A tryptophan on a helix, flanked by charged and polar side chains, was the most distinctive residue of the binding site on this target, an archaeal UPF0147 family protein. The binder was an antibody Fv, numbered here sequentially along each chain. All structures were computed, and every outcome was judged from a modelled interface rather than measured.

Target sequence: MDNTHLKEVIEFLGQLKEDPDMSKRFKEKADQIIVMLSEGSILAVEKALLVLEELNASDLSSYHRTQVWDVISMLESSKTT

Starting design: VH: EVQLVESGGGLVQPGGSLRLSCAASGFTFSSNYMSWVRQAPGKGLEWVSLIAVRFGTAYYADSVKGRFTISRDNSKNTLYLQMNSLRAEDTAVYYCARIDPYTNVVGFDVWGQGTLVTVSS VL: DIQMTQSPSSLSASVGDRVTITCQASQDINKWLNWYQQKPGKAPKLLIYDASNLHTGVPSRFSGSGSGTDFTFTISSLQPEDIATYYCQQINVRTATFGQGTKVEIK

The two are predicted to dock like this:
Amino acid sequence: MDNTHLKEVIEFLGQLKEDPDMSKRFKEKADQIIVMLSEGSILAVEKALLVLEELNASDLSSYHRTQVWDVISMLESSKTT
Amino acid sequence: EVQLVESGGGLVQPGGSLRLSCAASGFTFSSNYMSWVRQAPGKGLEWVSLIAVRFGTAYYADSVKGRFTISRDNSKNTLYLQMNSLRAEDTAVYYCARIDPYTNVVGFDVWGQGTLVTVSS
Amino acid sequence: DIQMTQSPSSLSASVGDRVTITCQASQDINKWLNWYQQKPGKAPKLLIYDASNLHTGVPSRFSGSGSGTDFTFTISSLQPEDIATYYCQQINVRTATFGQGTKVEIK
Repeated sequence: MDNTHLKEVIEFLGQLKEDPDMSKRFKEKADQIIVMLSEGSILAVEKALLVLEELNASDLSSYHRTQVWDVISMLESSKTT
Repeated sequence: EVQLVESGGGLVQPGGSLRLSCAASGFTFSSNYMSWVRQAPGKGLEWVSLIAVRFGTAYYADSVKGRFTISRDNSKNTLYLQMNSLRAEDTAVYYCARIDPYTNVVGFDVWGQGTLVTVSS
Repeated sequence: DIQMTQSPSSLSASVGDRVTITCQASQDINKWLNWYQQKPGKAPKLLIYDASNLHTGVPSRFSGSGSGTDFTFTISSLQPEDIATYYCQQINVRTATFGQGTKVEIK
């Protein structure tokens, strides 16, 4: 995992938390993901993806749904060498 | 006016290569997910590939993985599909399509007219 | 990968008939399912998104319902201009899988 990519994901999640239209549940899960990625465990990205898939399955606006897609795709890009 | 225009289709031999282009206008290309969808003559729609907004992460149908490459040039408002090792079953009309996150619609709301690729001896 | 199965593959109906097409996903896709209309020689047109929402400019005789794995598309009163092939589509960040299509013809 490229630590530069992880820092960009954490920064983007931080920006999404500041969106006043994001649900409280989303903001709580984003905090959870930020903690997971910041701790840098070997399974951090896989666990973060599981949380993101749970959010992706929940009721989101179409705009917020695509923001979750952006986080997922950024994490998946960082897994390839 | 929002518009997508495909080009680069034509006749190509099996094993050959072809590059398709999709010129976008009337919207902020760099903020949109872009996709290729194909349709063989007399058949249904088959999703081919999608390219994400951030980092340009690309996704492919299993039928084209390892042979096709989706890419975009945001400075030229152009989407590409590089097709290598072409087979007869790749014969189809190729459409490009978009998803605009800001329309509050997650779906292909704008399509091009298509460009025909024929893979034949 | 997620598979989308449409039924029927074709149908013939009279003007004014109620037409129903079903789509089944191989796994739970929430309500993230779209319906497209494709007339001969044309690109597809988005009719319905998120299972039940009409896209801008789509006549109210078209409707959709469902969630999870089972979805339904309805034309309440078939019109001559509705001759087309209709496709369901699941869409997520990784794939945008179409059903095989349903050809609708007028008797």

The starting design gathered several loops around that tryptophan, W69, and served as the first incumbent, the best design so far, on which candidates were built and against which they were compared.

The first candidate carried heavy-chain V106I, in CDR-H3, where valine lay against target S62, R65 and W69. Predicted binding was essentially unchanged, so valine stayed. Isoleucine kept those contacts and reached T66, suggesting that the extra carbon fitted but added little.

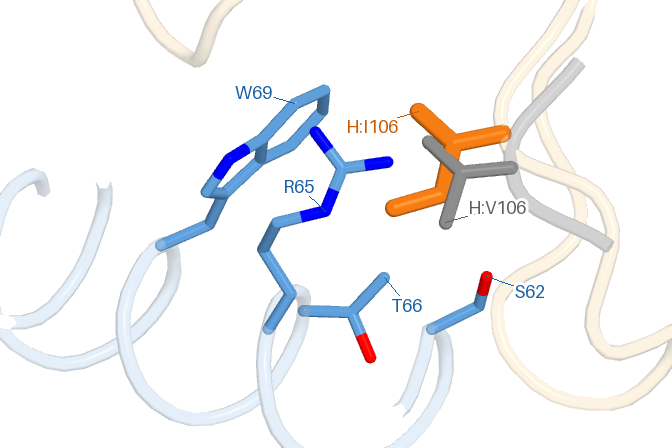
Heavy-chain V106I by target S62, R65, T66 and W69, with the old side chain gray, the new one orange and target residues blue. The close-ups each come from a single predicted structure, whose polar contacts are dashed; the discussion ignores those that don't recur across predictions.

Light-chain N92R replaced a CDR-L3 asparagine that only grazed target R65 and W69. It was predicted to diminish binding. The new residue's backbone hydrogen-bonded to target N56, but light-chain D50 lost its bonds to target S62 and R65. A long, positive side chain near R65 may have disturbed that polar network.

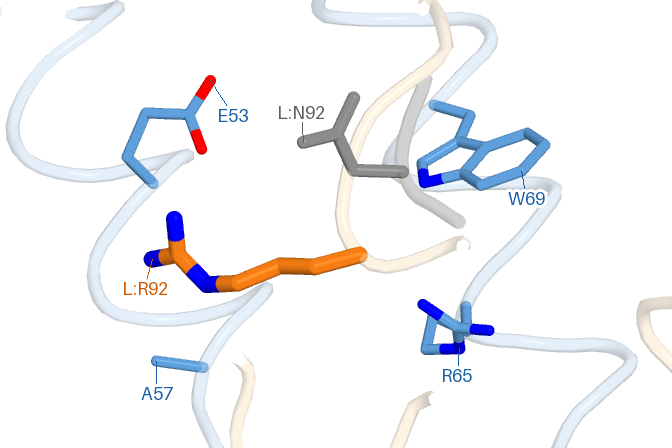
Light-chain N92R with target E53, A57, R65 and W69.

Light-chain N92T altered the same lightly engaged asparagine. This mutation was predicted to boost binding and entered the incumbent. Threonine merely brushed target W69, while light-chain R94 gained packing against target E76. The benefit was probably indirect, with a compact, branched residue helping to settle the loop.

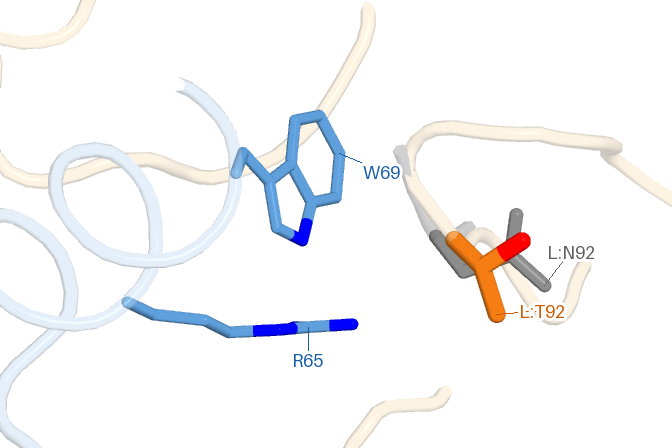
Light-chain N92T with target R65 and W69.

Next door, light-chain I91M changed a residue that rested on target W69 and hydrogen-bonded through its backbone to R65. Predicted binding diminished sharply. The complex could not be modelled reliably, so any reason is tentative: flexible methionine may support the indole ring less well than branched isoleucine.

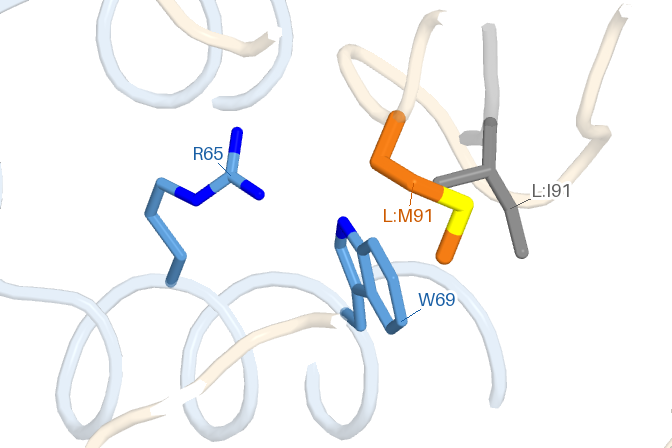
Light-chain I91M with target R65 and W69.

In CDR-H2, heavy-chain F55S removed a ring that lay across target H5, E8, M74 and S77. The candidate was predicted to diminish binding greatly. Serine hydrogen-bonded to target S73 and still touched M74, but no longer reached the others, and heavy-chain R54 lost its salt bridge to target D70. New hydrogen bonds apparently could not repay the loss of a broad aromatic surface.

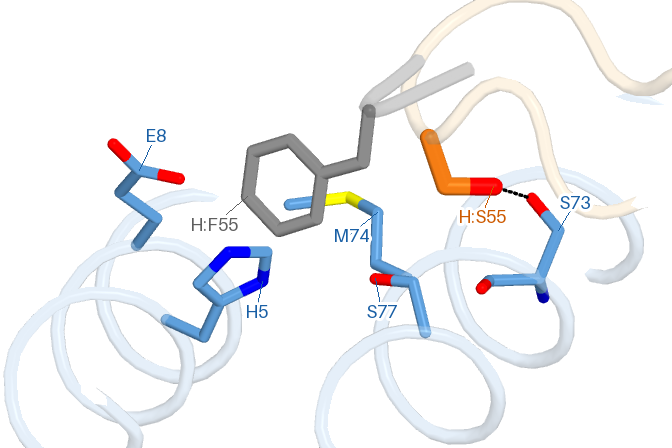
Heavy-chain F55S with target H5, E8, S73, M74 and S77.

Heavy-chain T57I, in the same loop, replaced a threonine that hydrogen-bonded to the backbone of target S73 and nestled against S73, E76 and S77. Binding was predicted to diminish severely, and the antibody's placement became uncertain. Isoleucine is larger and has no hydroxyl, which plausibly made it a poor match for this polar patch.

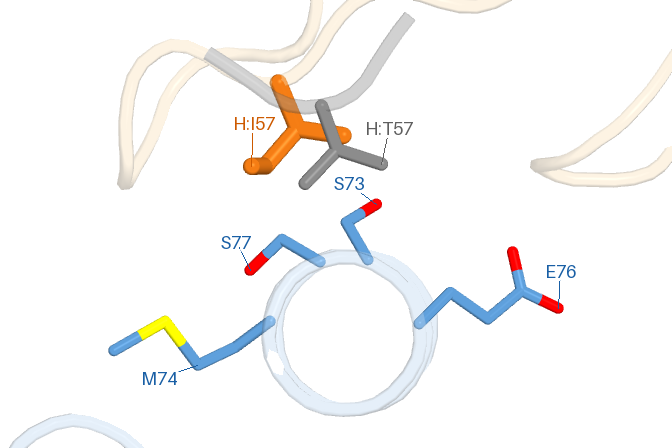
Heavy-chain T57I with target S73, M74, E76 and S77.

Heavy-chain P101S exchanged a CDR-H3 proline that sat against target T66. The prediction was for greatly diminished binding. Serine made no consistent target contact, and neighbouring heavy-chain Y102 came away from target Y63. Proline restricts the backbone, so it may have held the loop in shape for that neighbour.

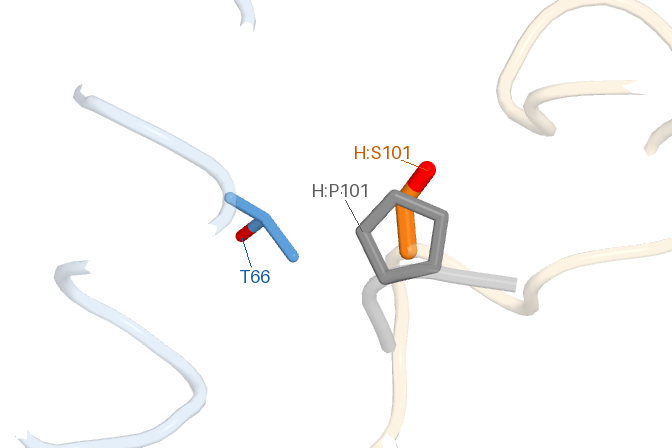
Heavy-chain P101S with target T66.

Light-chain R94K changed the CDR-L3 arginine that formed salt bridges with target E53 and E76. It was predicted to diminish binding substantially. Lysine paired only with E76, and light-chain V93 lost contact with target I72. Charge alone seemed insufficient, probably because arginine's broad guanidinium group could span carboxylates that lysine's amine could not.

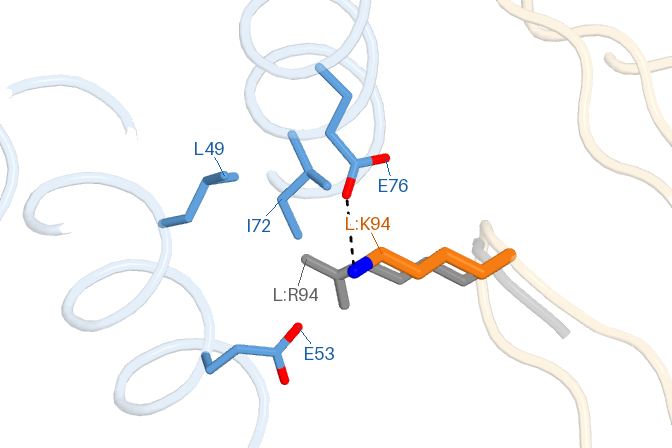
Light-chain R94K with target L49, E53, I72 and E76.

Heavy-chain P101L put a larger hydrophobic residue in place of the proline beside target T66. Predicted binding diminished steeply. Leucine preserved the T66 contact, yet heavy-chain Y102 again left target Y63, and heavy-chain V106 left S62. This strengthened the inference that loop shape mattered more here than touching T66.

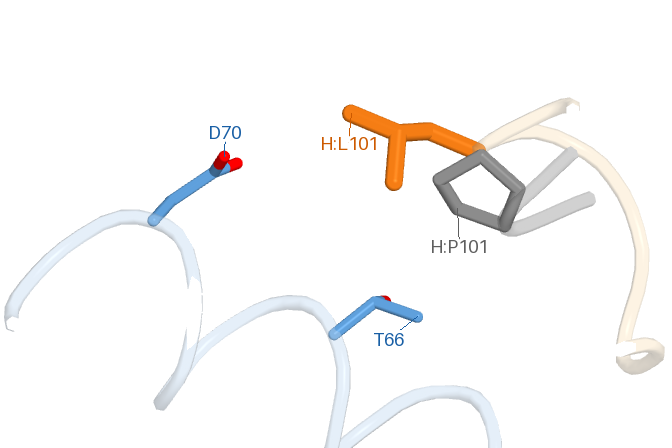
Heavy-chain P101L with target T66 and D70.

Light-chain T92Y swapped the threonine that brushed target W69 for an aromatic residue. The change was predicted to diminish binding heavily, and no dependable binding arrangement emerged. Taken with the arginine result, this suggested that the position had little room for a large side chain.

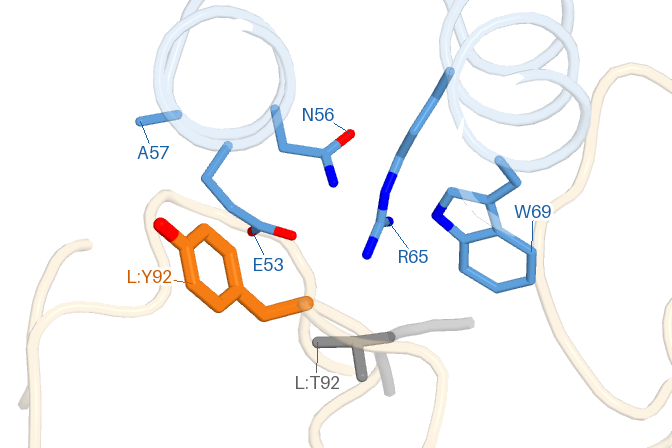
Light-chain T92Y, laid onto the earlier design's pose, with target E53, N56, A57, R65 and W69.

In CDR-H1, heavy-chain Y33E replaced a tyrosine that leaned on target W69 and hydrogen-bonded to the side chain and backbone of D70. Binding was predicted to diminish drastically. The model gave no trustworthy contacts to inspect, but a carboxylate so near D70 would likely have been repelled.

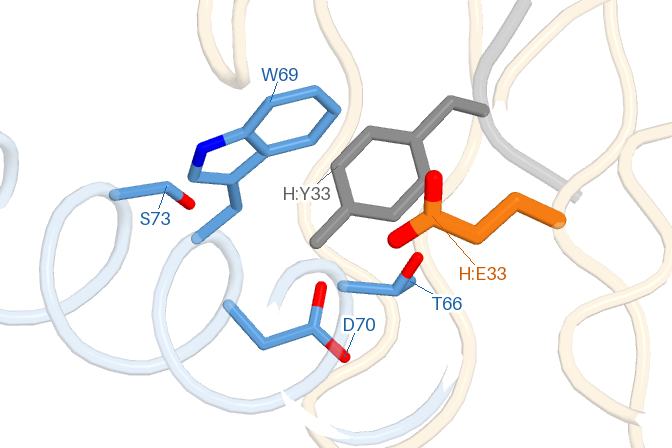
Heavy-chain Y33E with target T66, W69, D70 and S73.

Light-chain W32Y changed a CDR-L1 tryptophan that lay against target R65. The candidate was predicted to boost binding and became the incumbent, carrying N92T with it. Tyrosine kept the R65 contact and added hydrogen bonds to the backbone of target S58 and L60. It probably suited the spot by pairing a ring for the arginine with a hydroxyl for the nearby target loop.

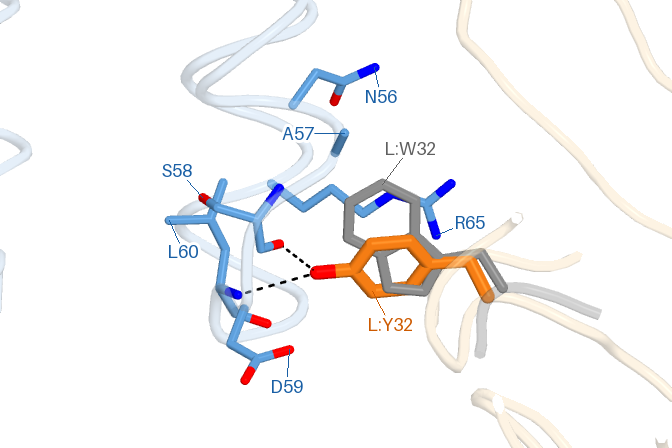
Light-chain W32Y with target N56, A57, S58, D59, L60 and R65.

Heavy-chain R54W replaced a CDR-H2 arginine that touched target F12, D70 and M74 and formed a salt bridge with D70. Greatly diminished binding was predicted. The antibody shifted, with tryptophan contacting target F12, Y63, T66, Q67 and D70, while heavy-chain F55 slipped off H5 and S77. The new contacts apparently did not offset that displacement and the loss of a positive partner for D70.

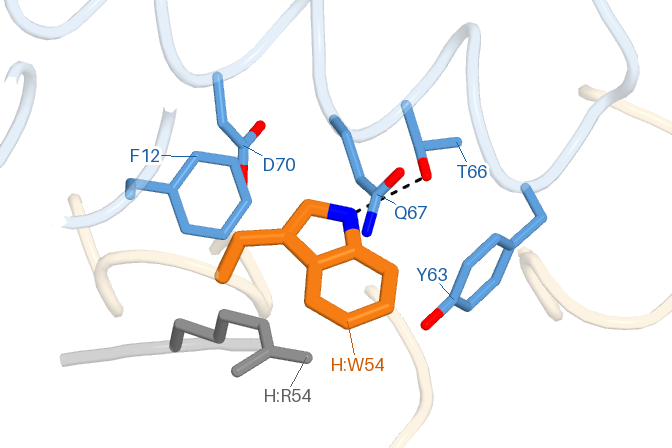
Heavy-chain R54W, with the old binder laid onto the new pose, near target F12, Y63, T66, Q67 and D70.

Heavy-chain P101N offered a polar amide in place of the proline on target T66. It was predicted to diminish binding. Asparagine only skimmed target T66 and D70, and although light-chain D50 gained a salt bridge to target R65, heavy-chain Y102 parted from Y63. Every proline replacement had lost that contact, consistent with a structural role for the ring.

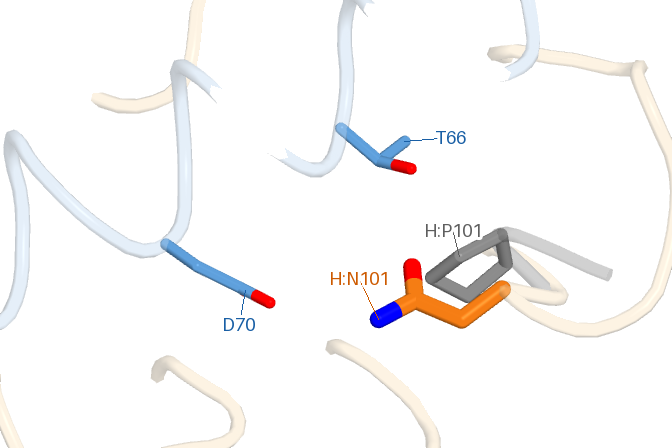
Heavy-chain P101N with target T66 and D70.

Light-chain Y49L altered a framework tyrosine with no persistent target contact. Predicted binding held about level, and the mutation was not kept. Leucine also stayed clear of the target, which probably explained the indifference; a salt bridge between light-chain D50 and target R65 appeared without evident benefit.

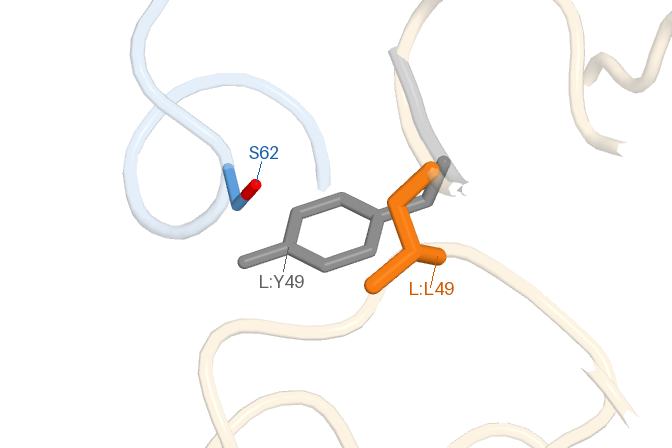
Light-chain Y49L with target S62.

Heavy-chain Y33R changed the tyrosine that lay on target W69 and hydrogen-bonded to D70. It was predicted to boost binding and joined the incumbent. Arginine kept the W69 contact, formed a salt bridge with D70 and hydrogen-bonded to S73. Nearby, heavy-chain V53 took over from R54 in lying against target D70, and heavy-chain P101 moved from target T66 to Y63. Set beside the glutamate result, this suggested that positive charge suited the position.

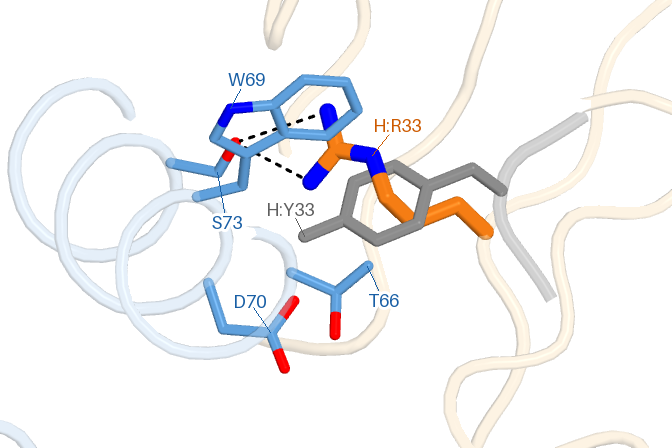
Heavy-chain Y33R with target T66, W69, D70 and S73.

The best design overall combined light-chain N92T+W32Y with heavy-chain Y33R. It was predicted to boost binding greatly over the starting design, and its interface was modelled with confidence.

Final design: VH: EVQLVESGGGLVQPGGSLRLSCAASGFTFSSNRMSWVRQAPGKGLEWVSLIAVRFGTAYYADSVKGRFTISRDNSKNTLYLQMNSLRAEDTAVYYCARIDPYTNVVGFDVWGQGTLVTVSS VL: DIQMTQSPSSLSASVGDRVTITCQASQDINKYLNWYQQKPGKAPKLLIYDASNLHTGVPSRFSGSGSGTDFTFTISSLQPEDIATYYCQQITVRTATFGQGTKVEIK

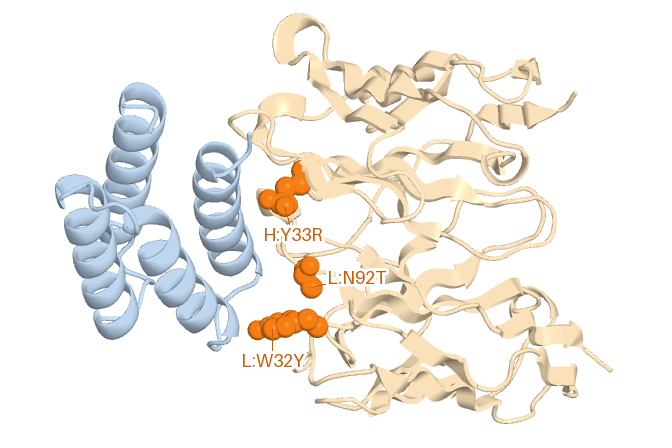
The whole final complex, with the target pale blue, the binder pale orange and side chains that differ from the start as orange spheres.

The predictions favored arginine opposite the target's acidic residues: heavy-chain R33 at D70, and light-chain R94 spanning E53 and E76. Target W69 was surrounded by heavy-chain R33 and V106 and light-chain I91 and V93, with branched aliphatic side chains supplying much of the cover. Target R65 was met by light-chain D50 and the ring of light-chain Y32, although that tyrosine's hydrogen bonds to the target loop did not persist in the final model. The patch around target M74 and S77 favored the broad ring of heavy-chain F55, with the small, polar heavy-chain T57 beside S73.

The predictions also favored residues that seemed to shape their loops, namely proline at heavy-chain 101 and a compact threonine at light-chain 92. They disfavored negative charge at heavy-chain 33, lysine at light-chain 94, methionine at light-chain 91, serine at heavy-chain 55, and bulkier replacements at light-chain 92 and heavy-chain 54 and 57.